Student: What surface of the target does this nanobody cover?

Tutor: The target is a DUF4258 domain-containing protein from Planctomycetia. The binder covers strands bearing greasy side chains and an arginine, flanked by acidic loops. All structures and binding effects here are inferred by computation, not observed.

Student: These are the sequences, numbered sequentially rather than by an antibody scheme.

Target: MRHRFLWDDEPDIGNVDHIAEHGLTTDDVESAFEDIQKHTTSRSSGRPAIWGVTDDGRMIFVAYEVIDKDENLIYVHTAFEKESD

Starting binder: QVQLVESGGGLVQAGGTLKLSCAASGSTSRIKLLAWYRQAPGKQRELVASILSYGSIDYADSVKGRFTISKDNAENTLYLRMNSLKPEDTAVYYCKAIELLPGLPYDYWGQGTQVTVSS

Co-folded model of the target and the binder:
């Protein structure tokens, strides 16, 4: 069952603006969930997380919360691109 | 706060049609998901259909092609049109809303409306 996303576009407080601060769109995040490389946890929050690859080939980290298991509905708390060494 | 009131349930023969309504009132501007659930006697409550605020719709496999979820944003009302009803659709149908406060999702449930499908 594919993930469904709870996107909040309320300015400043929503998760759309939060991921945009890292140069990511909702489409970037959703595409990364189509190409998950690793399931992990966020060290700072303990939330479930993934490393996934966007449609344009970027590796991103996404930390999220499961809002509704029946819907496979998640709220993305943060996302950012893997940094180059 | 959000209040949800279901209506439109009743007794119908197999093969029939019903349209359920769920009127939402209160602070509705932050509702991000609306859904129909149902619970038959002795069974767990199950998702029937849901609609996200940006239009994404999902249906349980058991109702696909027979049921249609829709909403009227001007009236803050969620609908479920149920066609080709079967005795297995007999249940209490509940409306659900998810309100998204900053960092905090809240679930709201209606009282339910009974649908009884006779053979």
């Amino acid at each position: 069952m594919r993930h469904r996303f709870l996107w909040d576009d309320e300015p400043d407080i929503g998760n759309v603006d939060h991921i945009a601060e890292h140069g990511l769109t909702t489409d970037d995040v959703e595409s990364a969930f189509e190409d998950i490389q690793k399931h992990t946890t966020s060290r700072s929050s303990g939330r479930p997380a993934i490393w996934g690859v966007t449609d344009d080939g970027r590796m991103i980290f996404v930390a999220y919360e499961v809002i509704d298991k029946d819907e496979n509905l998640i709220y993305v708390h943060t996302a950012f691109e893997k940094e180059s060494d | 706060q959000v209040q949800l009131v279901e209506s439109g349930g009743g007794l119908v023969q197999a093969g029939g049609t019903l349209k359920l309504s769920c009127a939402a009132s209160g602070s509705t501007s932050r509702i991000k998901l609306l859904a129909w659930y149902r619970q038959a006697p002795g069974k767990q409550r199950e998702l029937v259909a849901s609609i996200l605020s940006y239009g994404s719709i999902d249906y349980a496999d058991s109702v696909k092609g027979r049921f249609t979820i829709s909403k009227d944003n001007a009236e803050n009302t969620l609908y479920l049109r149920m066609n080709s009803l079967k005795p297995e659709d007999t249940a209490v149908y509940y409306c659900k809303a998810i309100e998204l406060l900053p960092g905090l999702p809240y679930d709201y449930w209606g009282q339910g409306t009974q649908v009884t499908v006779s053979s």

Does swapping the binder's Lys32 to Gln and Ser50 to Asp reduce affinity?

Tutor: Yes, predicted affinity decreases. In CDR1, Lys32 lay against target Leu6 and formed a salt bridge with Asp8; in CDR2, Ser50 hydrogen-bonded to target Arg4 and Glu71. The mutant has no reliable pose, but losing a positive charge and adding a negative one near Glu71 could both hurt.

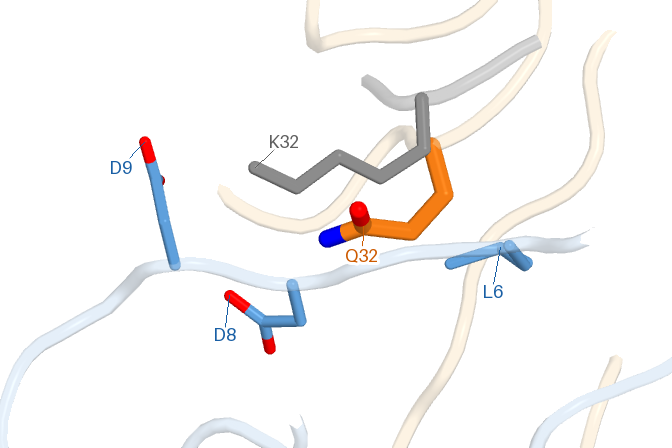
Lys32 to Gln near target Leu6, Asp8 and Asp9, with the old side chain gray, the new orange and target residues blue. These views use one predicted model apiece and draw its polar contacts as dashes; the text goes by what most predictions agree on, which may be fewer bonds.

Student: Do Asp58 to Asn and Pro102 to Gly make a better or worse binder?

Tutor: A far worse one, as modelled. Asp58 in CDR2 rested on target Arg4, and Pro102 in CDR3 on Ile13. The new contacts are uncertain, though removing a negative charge beside arginine is a plausible cost.

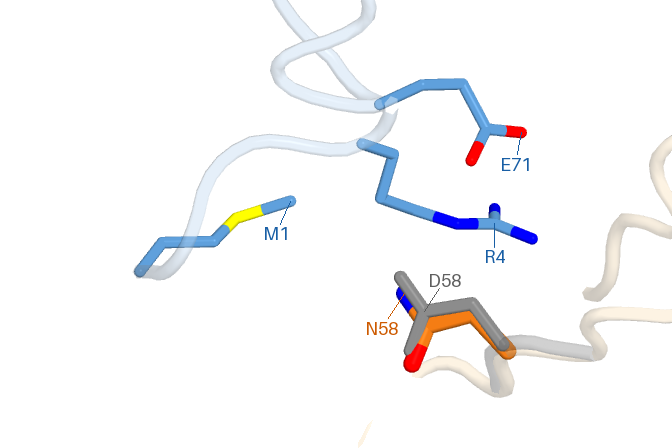
Asp58 to Asn, overlaid on the earlier pose, near target Arg4 and Glu71.

Student: Would Arg30 to Asn with Pro105 to Asn hurt how it sticks?

Tutor: Yes, it's predicted to hurt. Arg30 in CDR1 bridged to target Asp8 and Glu10, while Pro105 in CDR3 sat against Ile67. No dependable pose emerges; neutral, polar asparagine probably suits neither partner as well.

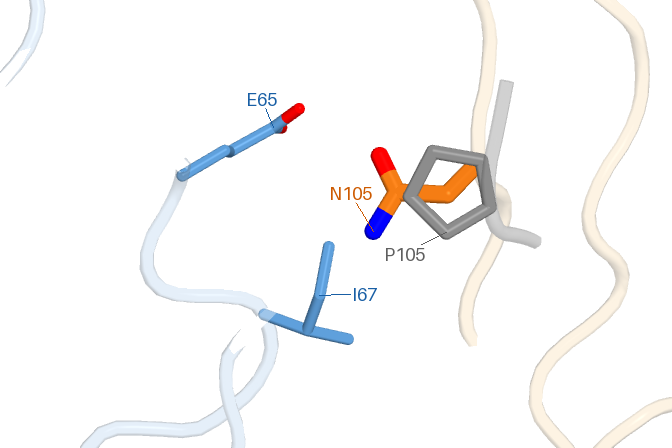
Pro105 to Asn near target Glu65 and Ile67.

Student: Is binding impaired by Leu33 to Ala with Pro105 to Ala?

Tutor: Not at all; predicted binding is enhanced, making this the best design so far. Leu33 in CDR1 pressed on target Glu71, whereas alanine just grazes Leu6. Ala105 keeps the Ile67 contact. Binder Tyr54 gains contact with target Asp9 but loses its hydrogen bond to Phe5's backbone. Removing greasy bulk beside an acid may help, though neither swap is isolated.

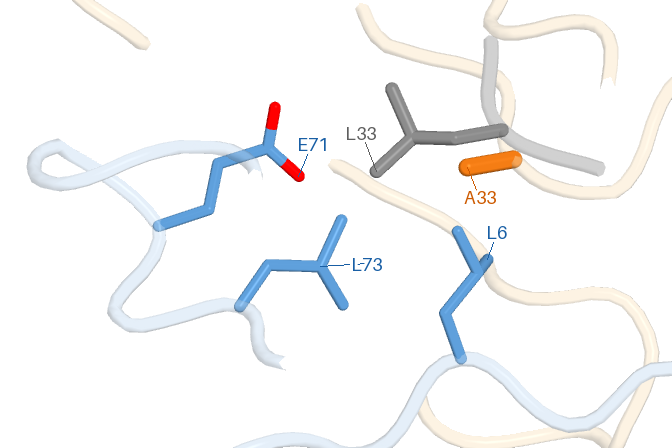
Leu33 to Ala near target Leu6, Glu71 and Leu73.

Student: Building on that, does Leu100 to Ile with Pro102 to Arg retain less affinity?

Tutor: No, it's expected to retain about the same, so we keep the previous design. In CDR3, Ile100 still meets target Leu6 and Tyr75 but loses Asp8, which binder Lys32 now leans on. Pro102 only brushed Ile13, and arginine finds no steady partner.

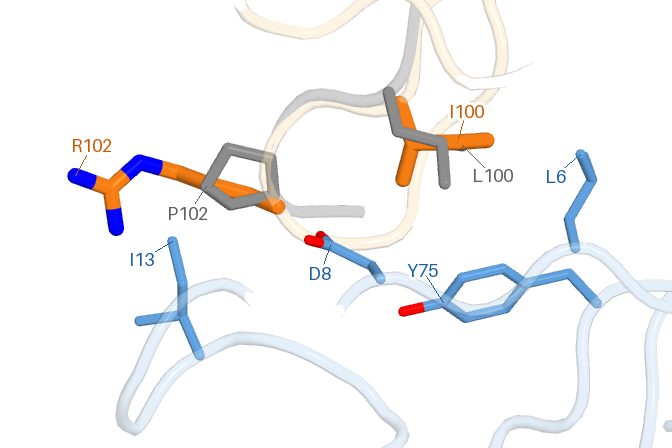
Leu100 to Ile and Pro102 to Arg near target Leu6, Asp8, Ile13 and Tyr75.

Student: Should I prioritize Arg30 to His with Ser50 to Gln?

Tutor: No, predicted binding falls sharply, with no trustworthy pose. Histidine is shorter than arginine and mostly neutral, so it probably cannot replace the bridges to target Asp8 and Glu10. Ser50's hydrogen bond to Arg4 is also at stake.

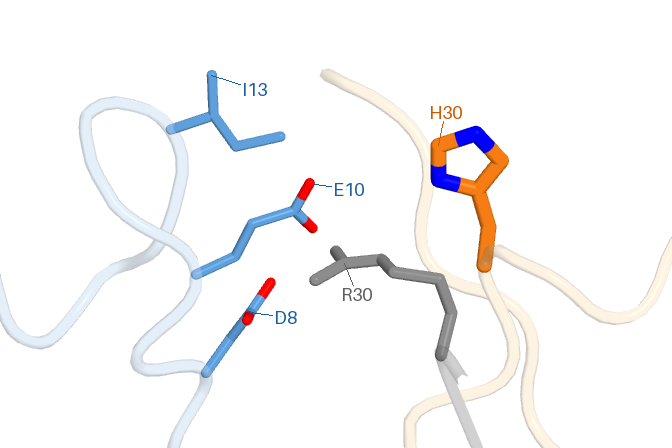
Arg30 to His near target Asp8, Glu10 and Ile13.

Student: Do Leu52 to Trp and Asp58 to Asn reduce affinity?

Tutor: Yes, modelled affinity drops steeply, and the placement is unresolved. Leu52 in CDR2 nestled against target Arg4 and Leu73, where tryptophan may be too bulky. But Asn58 has now appeared in two poor mutants, so the lost charge beside Arg4 is also suspect.

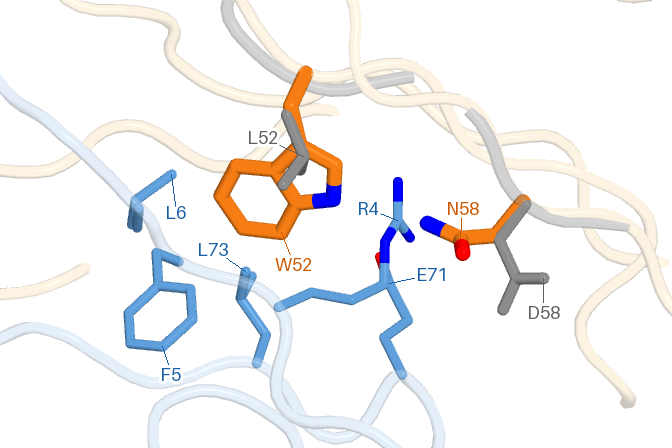
Leu52 to Trp and Asp58 to Asn, overlaid on the earlier pose, near target Arg4, Leu6, Glu71 and Leu73.

Student: Is the binder better or worse with Ser53 to Asp and Leu100 to Val?

Tutor: Neither; it's predicted to stay comparable, and isn't adopted. Ser53 in CDR2 skimmed target Trp7, and aspartate makes no lasting contact. Like isoleucine, Val100 holds Leu6 and Tyr75 while binder Lys32 takes up contact with Asp8. A smaller aliphatic group seems sufficient.

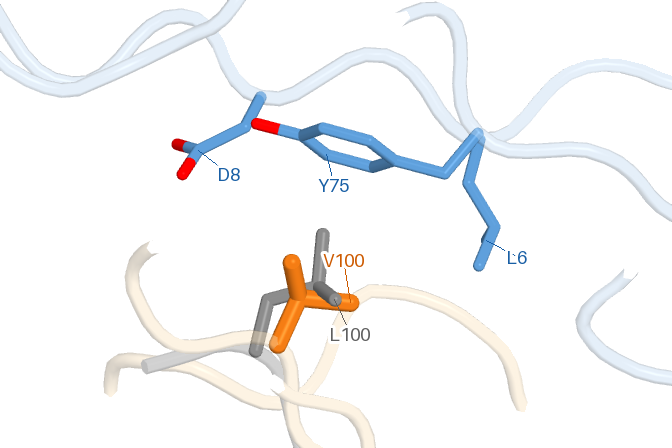
Leu100 to Val near target Leu6, Asp8 and Tyr75.

Student: Would Ser50 to Trp with Ala105 to Tyr hurt?

Tutor: No, the predictions show no real effect, so the best design so far stands. Trp50 trades a hydrogen bond to target Arg4 for packing against Arg4, Glu71 and Leu73; Tyr105 stays on Ile67. Binder Asp58 gains a salt bridge to Arg4, and Tyr54 reaches Val16. However, Leu52 and Ser56 lose contacts with Arg4, and framework Tyr37 its hydrogen bond to Glu71. Gains and losses apparently cancel.

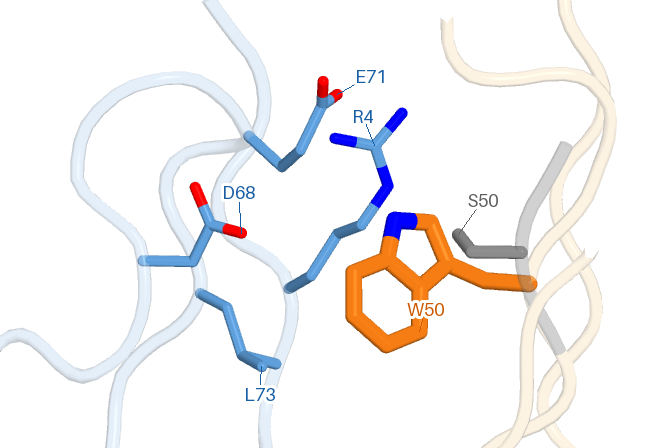
Ser50 to Trp near target Arg4, Asp68, Glu71 and Leu73.

Student: Is binding impaired by Ser50 to Pro with Ser53 to Thr?

Tutor: Yes, severely in the prediction, which settles on no pose. Ser53 only glanced off target Trp7, but Ser50 hydrogen-bonded to Arg4. Since tryptophan was tolerated without that bond, proline's backbone constraint is a likelier cause.

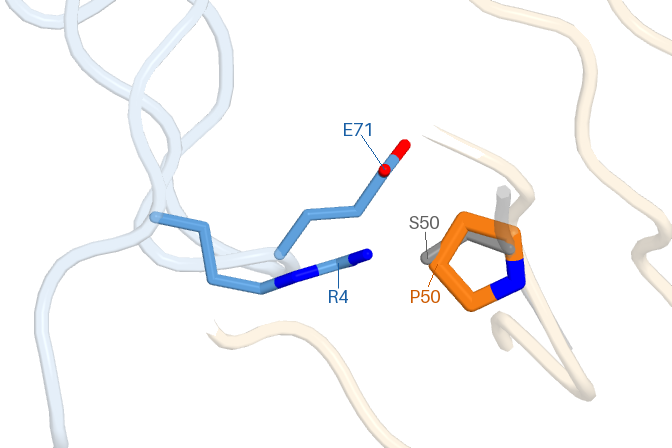
Ser50 to Pro, overlaid on the earlier pose, near target Arg4 and Glu71.

Student: Does a mutant with Leu34 to Met, Ile98 to Thr and Pro102 to Gly retain less affinity?

Tutor: No, it's predicted to hold more and becomes the best design so far. Neither residue at CDR1 position 34 steadily touches the target. In CDR3, Ile98's packing on target Ile67 becomes a light touch on Leu6 and Ile67, and Gly102 leaves Ile13. Binder Tyr37 and Ser50 now press on Glu71, and Ser50 gains a backbone hydrogen bond with Arg4, while Lys32 loses Leu6 and Tyr54 loses Asp9. The benefit may be indirect reseating. Glycine's tolerance here also points to Asn58 as the earlier problem.

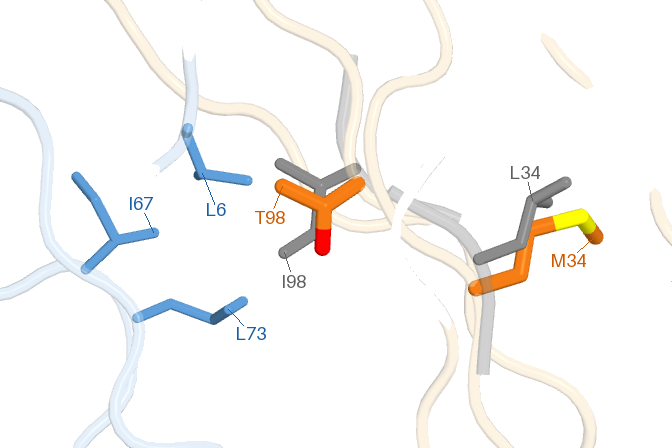
Ile98 to Thr and Leu34 to Met near target Leu6, Ile67 and Leu73.

Student: From there, should I prioritize Arg30 to Gly with Gly103 to Leu?

Tutor: No, computed binding falls a long way. In CDR3, Leu103 packs against target Tyr75, which glycine only skimmed. But Gly30 loses both salt bridges, to Asp8 and Glu10, and that probably outweighs the added packing.

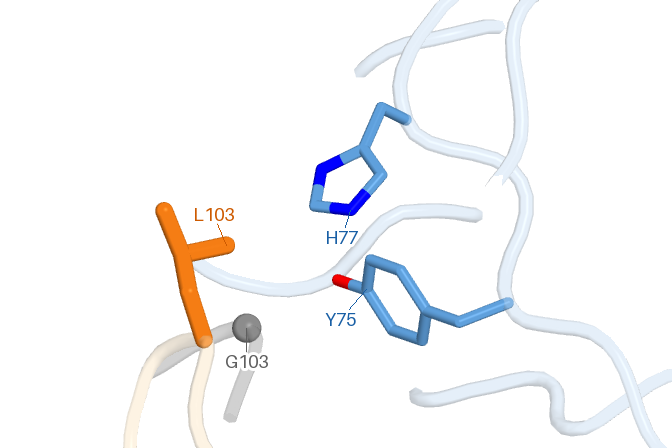
Gly103 to Leu near target Tyr75 and His77.

Student: Do Arg30 to Leu and Leu100 to Gln reduce affinity?

Tutor: Yes, predicted affinity decreases greatly, leaving no credible pose. Both swaps look mismatched: a greasy group replaces the charge facing target Asp8 and Glu10, and a polar one replaces the leucine against Leu6 and Tyr75.

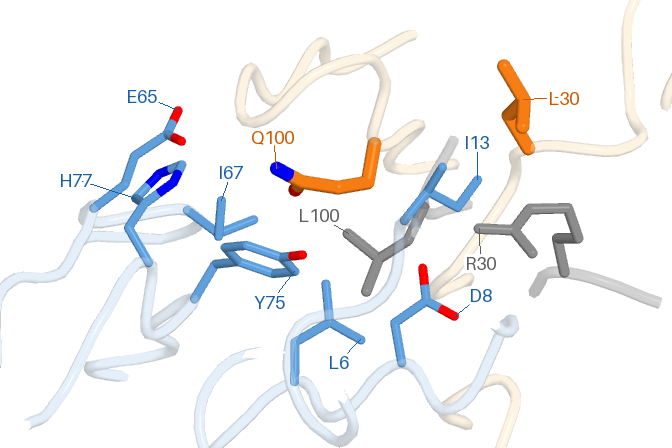
Leu100 to Gln and Arg30 to Leu near target Leu6, Asp8, Ile13 and Tyr75.

Student: Better or worse with Arg30 to Gly, Ser56 to Gly and Leu100 to Phe?

Tutor: Much worse, as modelled, with uncertain contacts. Besides Arg30's bridges, it removes the hydroxyl of CDR2's Ser56, which hydrogen-bonded to target Arg4. Phenylalanine might crowd Leu6 and Tyr75, but Gly30 could explain the drop alone.

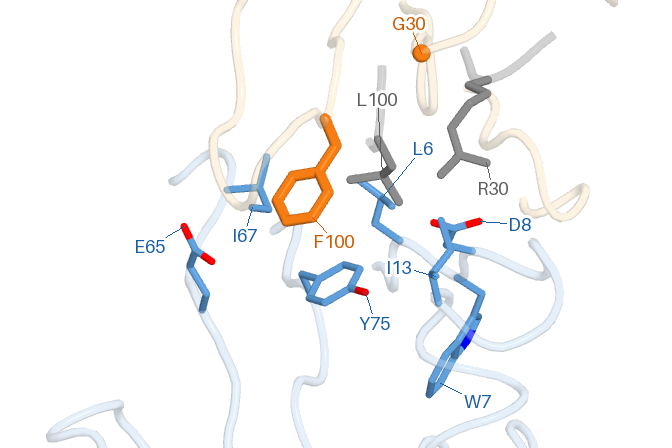
Leu100 to Phe and Arg30 to Gly near target Leu6, Asp8, Ile13 and Tyr75.

Student: Would Ser56 to Asp with Leu101 to Val hurt?

Tutor: No, it should help, by prediction, and becomes the best design so far. Asp56 keeps serine's backbone hydrogen bond with target Arg4 and adds salt bridges to Arg2 and Arg4. Binder Asp58 also gains a bridge to Arg2. CDR3 position 101 has no steady contact either way, so charge pairing is the likelier explanation.

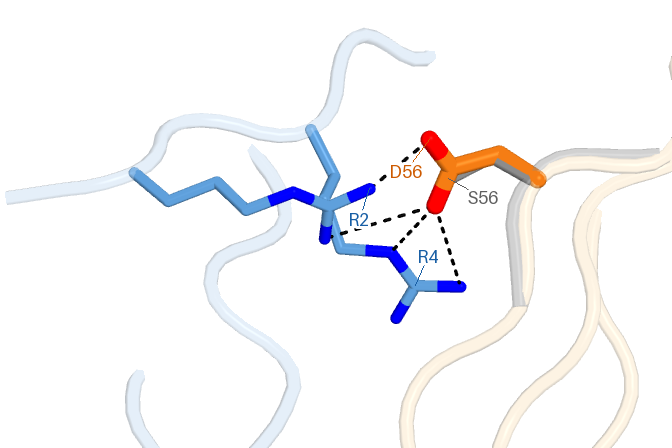
Ser56 to Asp near target Arg2 and Arg4.

Student: Is that design's binding impaired by Ala33 to Gly, Lys96 to Thr and Leu100 to Tyr?

Tutor: Yes, predicted binding is heavily impaired, and no clear pose remains. Ala33 lightly touched target Leu6 and Leu73, Lys96 in CDR3 bridged to Asp68 and Glu71, and Leu100 lay on Leu6 and Tyr75. Lost charge and aromatic bulk are both plausible causes.

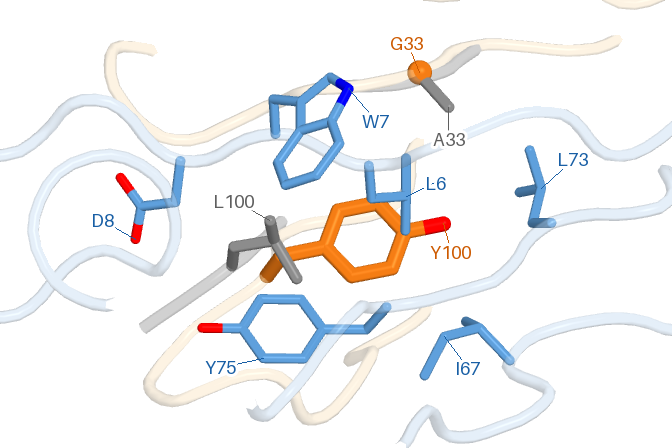
Leu100 to Tyr and Ala33 to Gly, overlaid on the earlier pose, near target Leu6, Leu73 and Tyr75.

Student: Does Arg30 to Lys with Gly102 to Val retain less affinity?

Tutor: No, it's expected to retain about the same, and isn't carried forward. Lys30 keeps the bridge to target Glu10 but not Asp8, while Val102 brushes Ile13, which glycine missed. Keeping the positive charge seems enough.

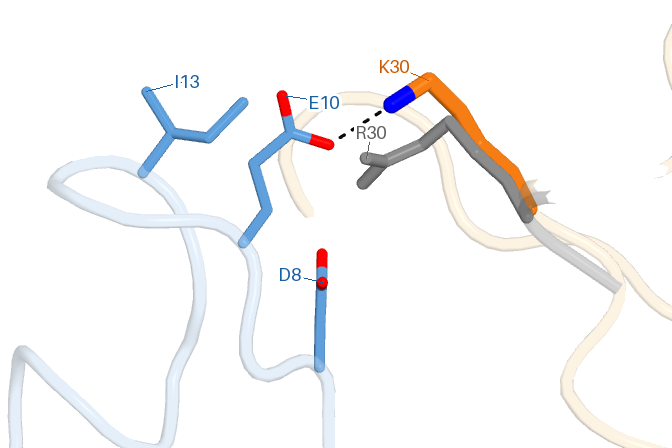
Arg30 to Lys near target Asp8, Glu10 and Ile13.

Student: Which design is best overall?

Tutor: The one combining Leu33 to Ala, Leu34 to Met, Ser56 to Asp, Ile98 to Thr, Leu101 to Val, Pro102 to Gly and Pro105 to Ala. It is predicted to bind far better than the start, with moderate confidence in its interface.

Final binder: QVQLVESGGGLVQAGGTLKLSCAASGSTSRIKAMAWYRQAPGKQRELVASILSYGDIDYADSVKGRFTISKDNAENTLYLRMNSLKPEDTAVYYCKATELVGGLAYDYWGQGTQVTVSS

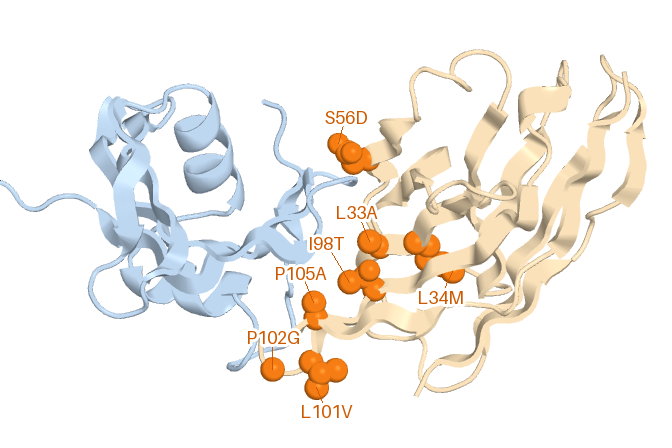
The final complex, with the target pale blue, the binder pale orange and side chains differing from the start as orange spheres.

Student: What does this target want from a binder?

Tutor: The predictions favor matched charges around a greasy patch: binder Arg or Lys at 30 facing the target's Asp8 and Glu10 loop, Lys96 facing Asp68 and Glu71, and Asp56 and Asp58 facing Arg2 and Arg4. Position 100 suits Leu, Ile or Val against target Leu6 and Tyr75, and a small residue suits 33. Binder Tyr37 and Ser50 hold target Glu71, Leu52 rests on Arg4, Tyr54 on Trp7, and Ala105 on Ile67, while position 102 is permissive.

They disfavor neutralizing 30, 58 or 96, putting Asp, Gln or Pro at 50, Trp at 52, or polar or aromatic residues at 100. Since swaps always came in groups, these individual preferences remain inferences.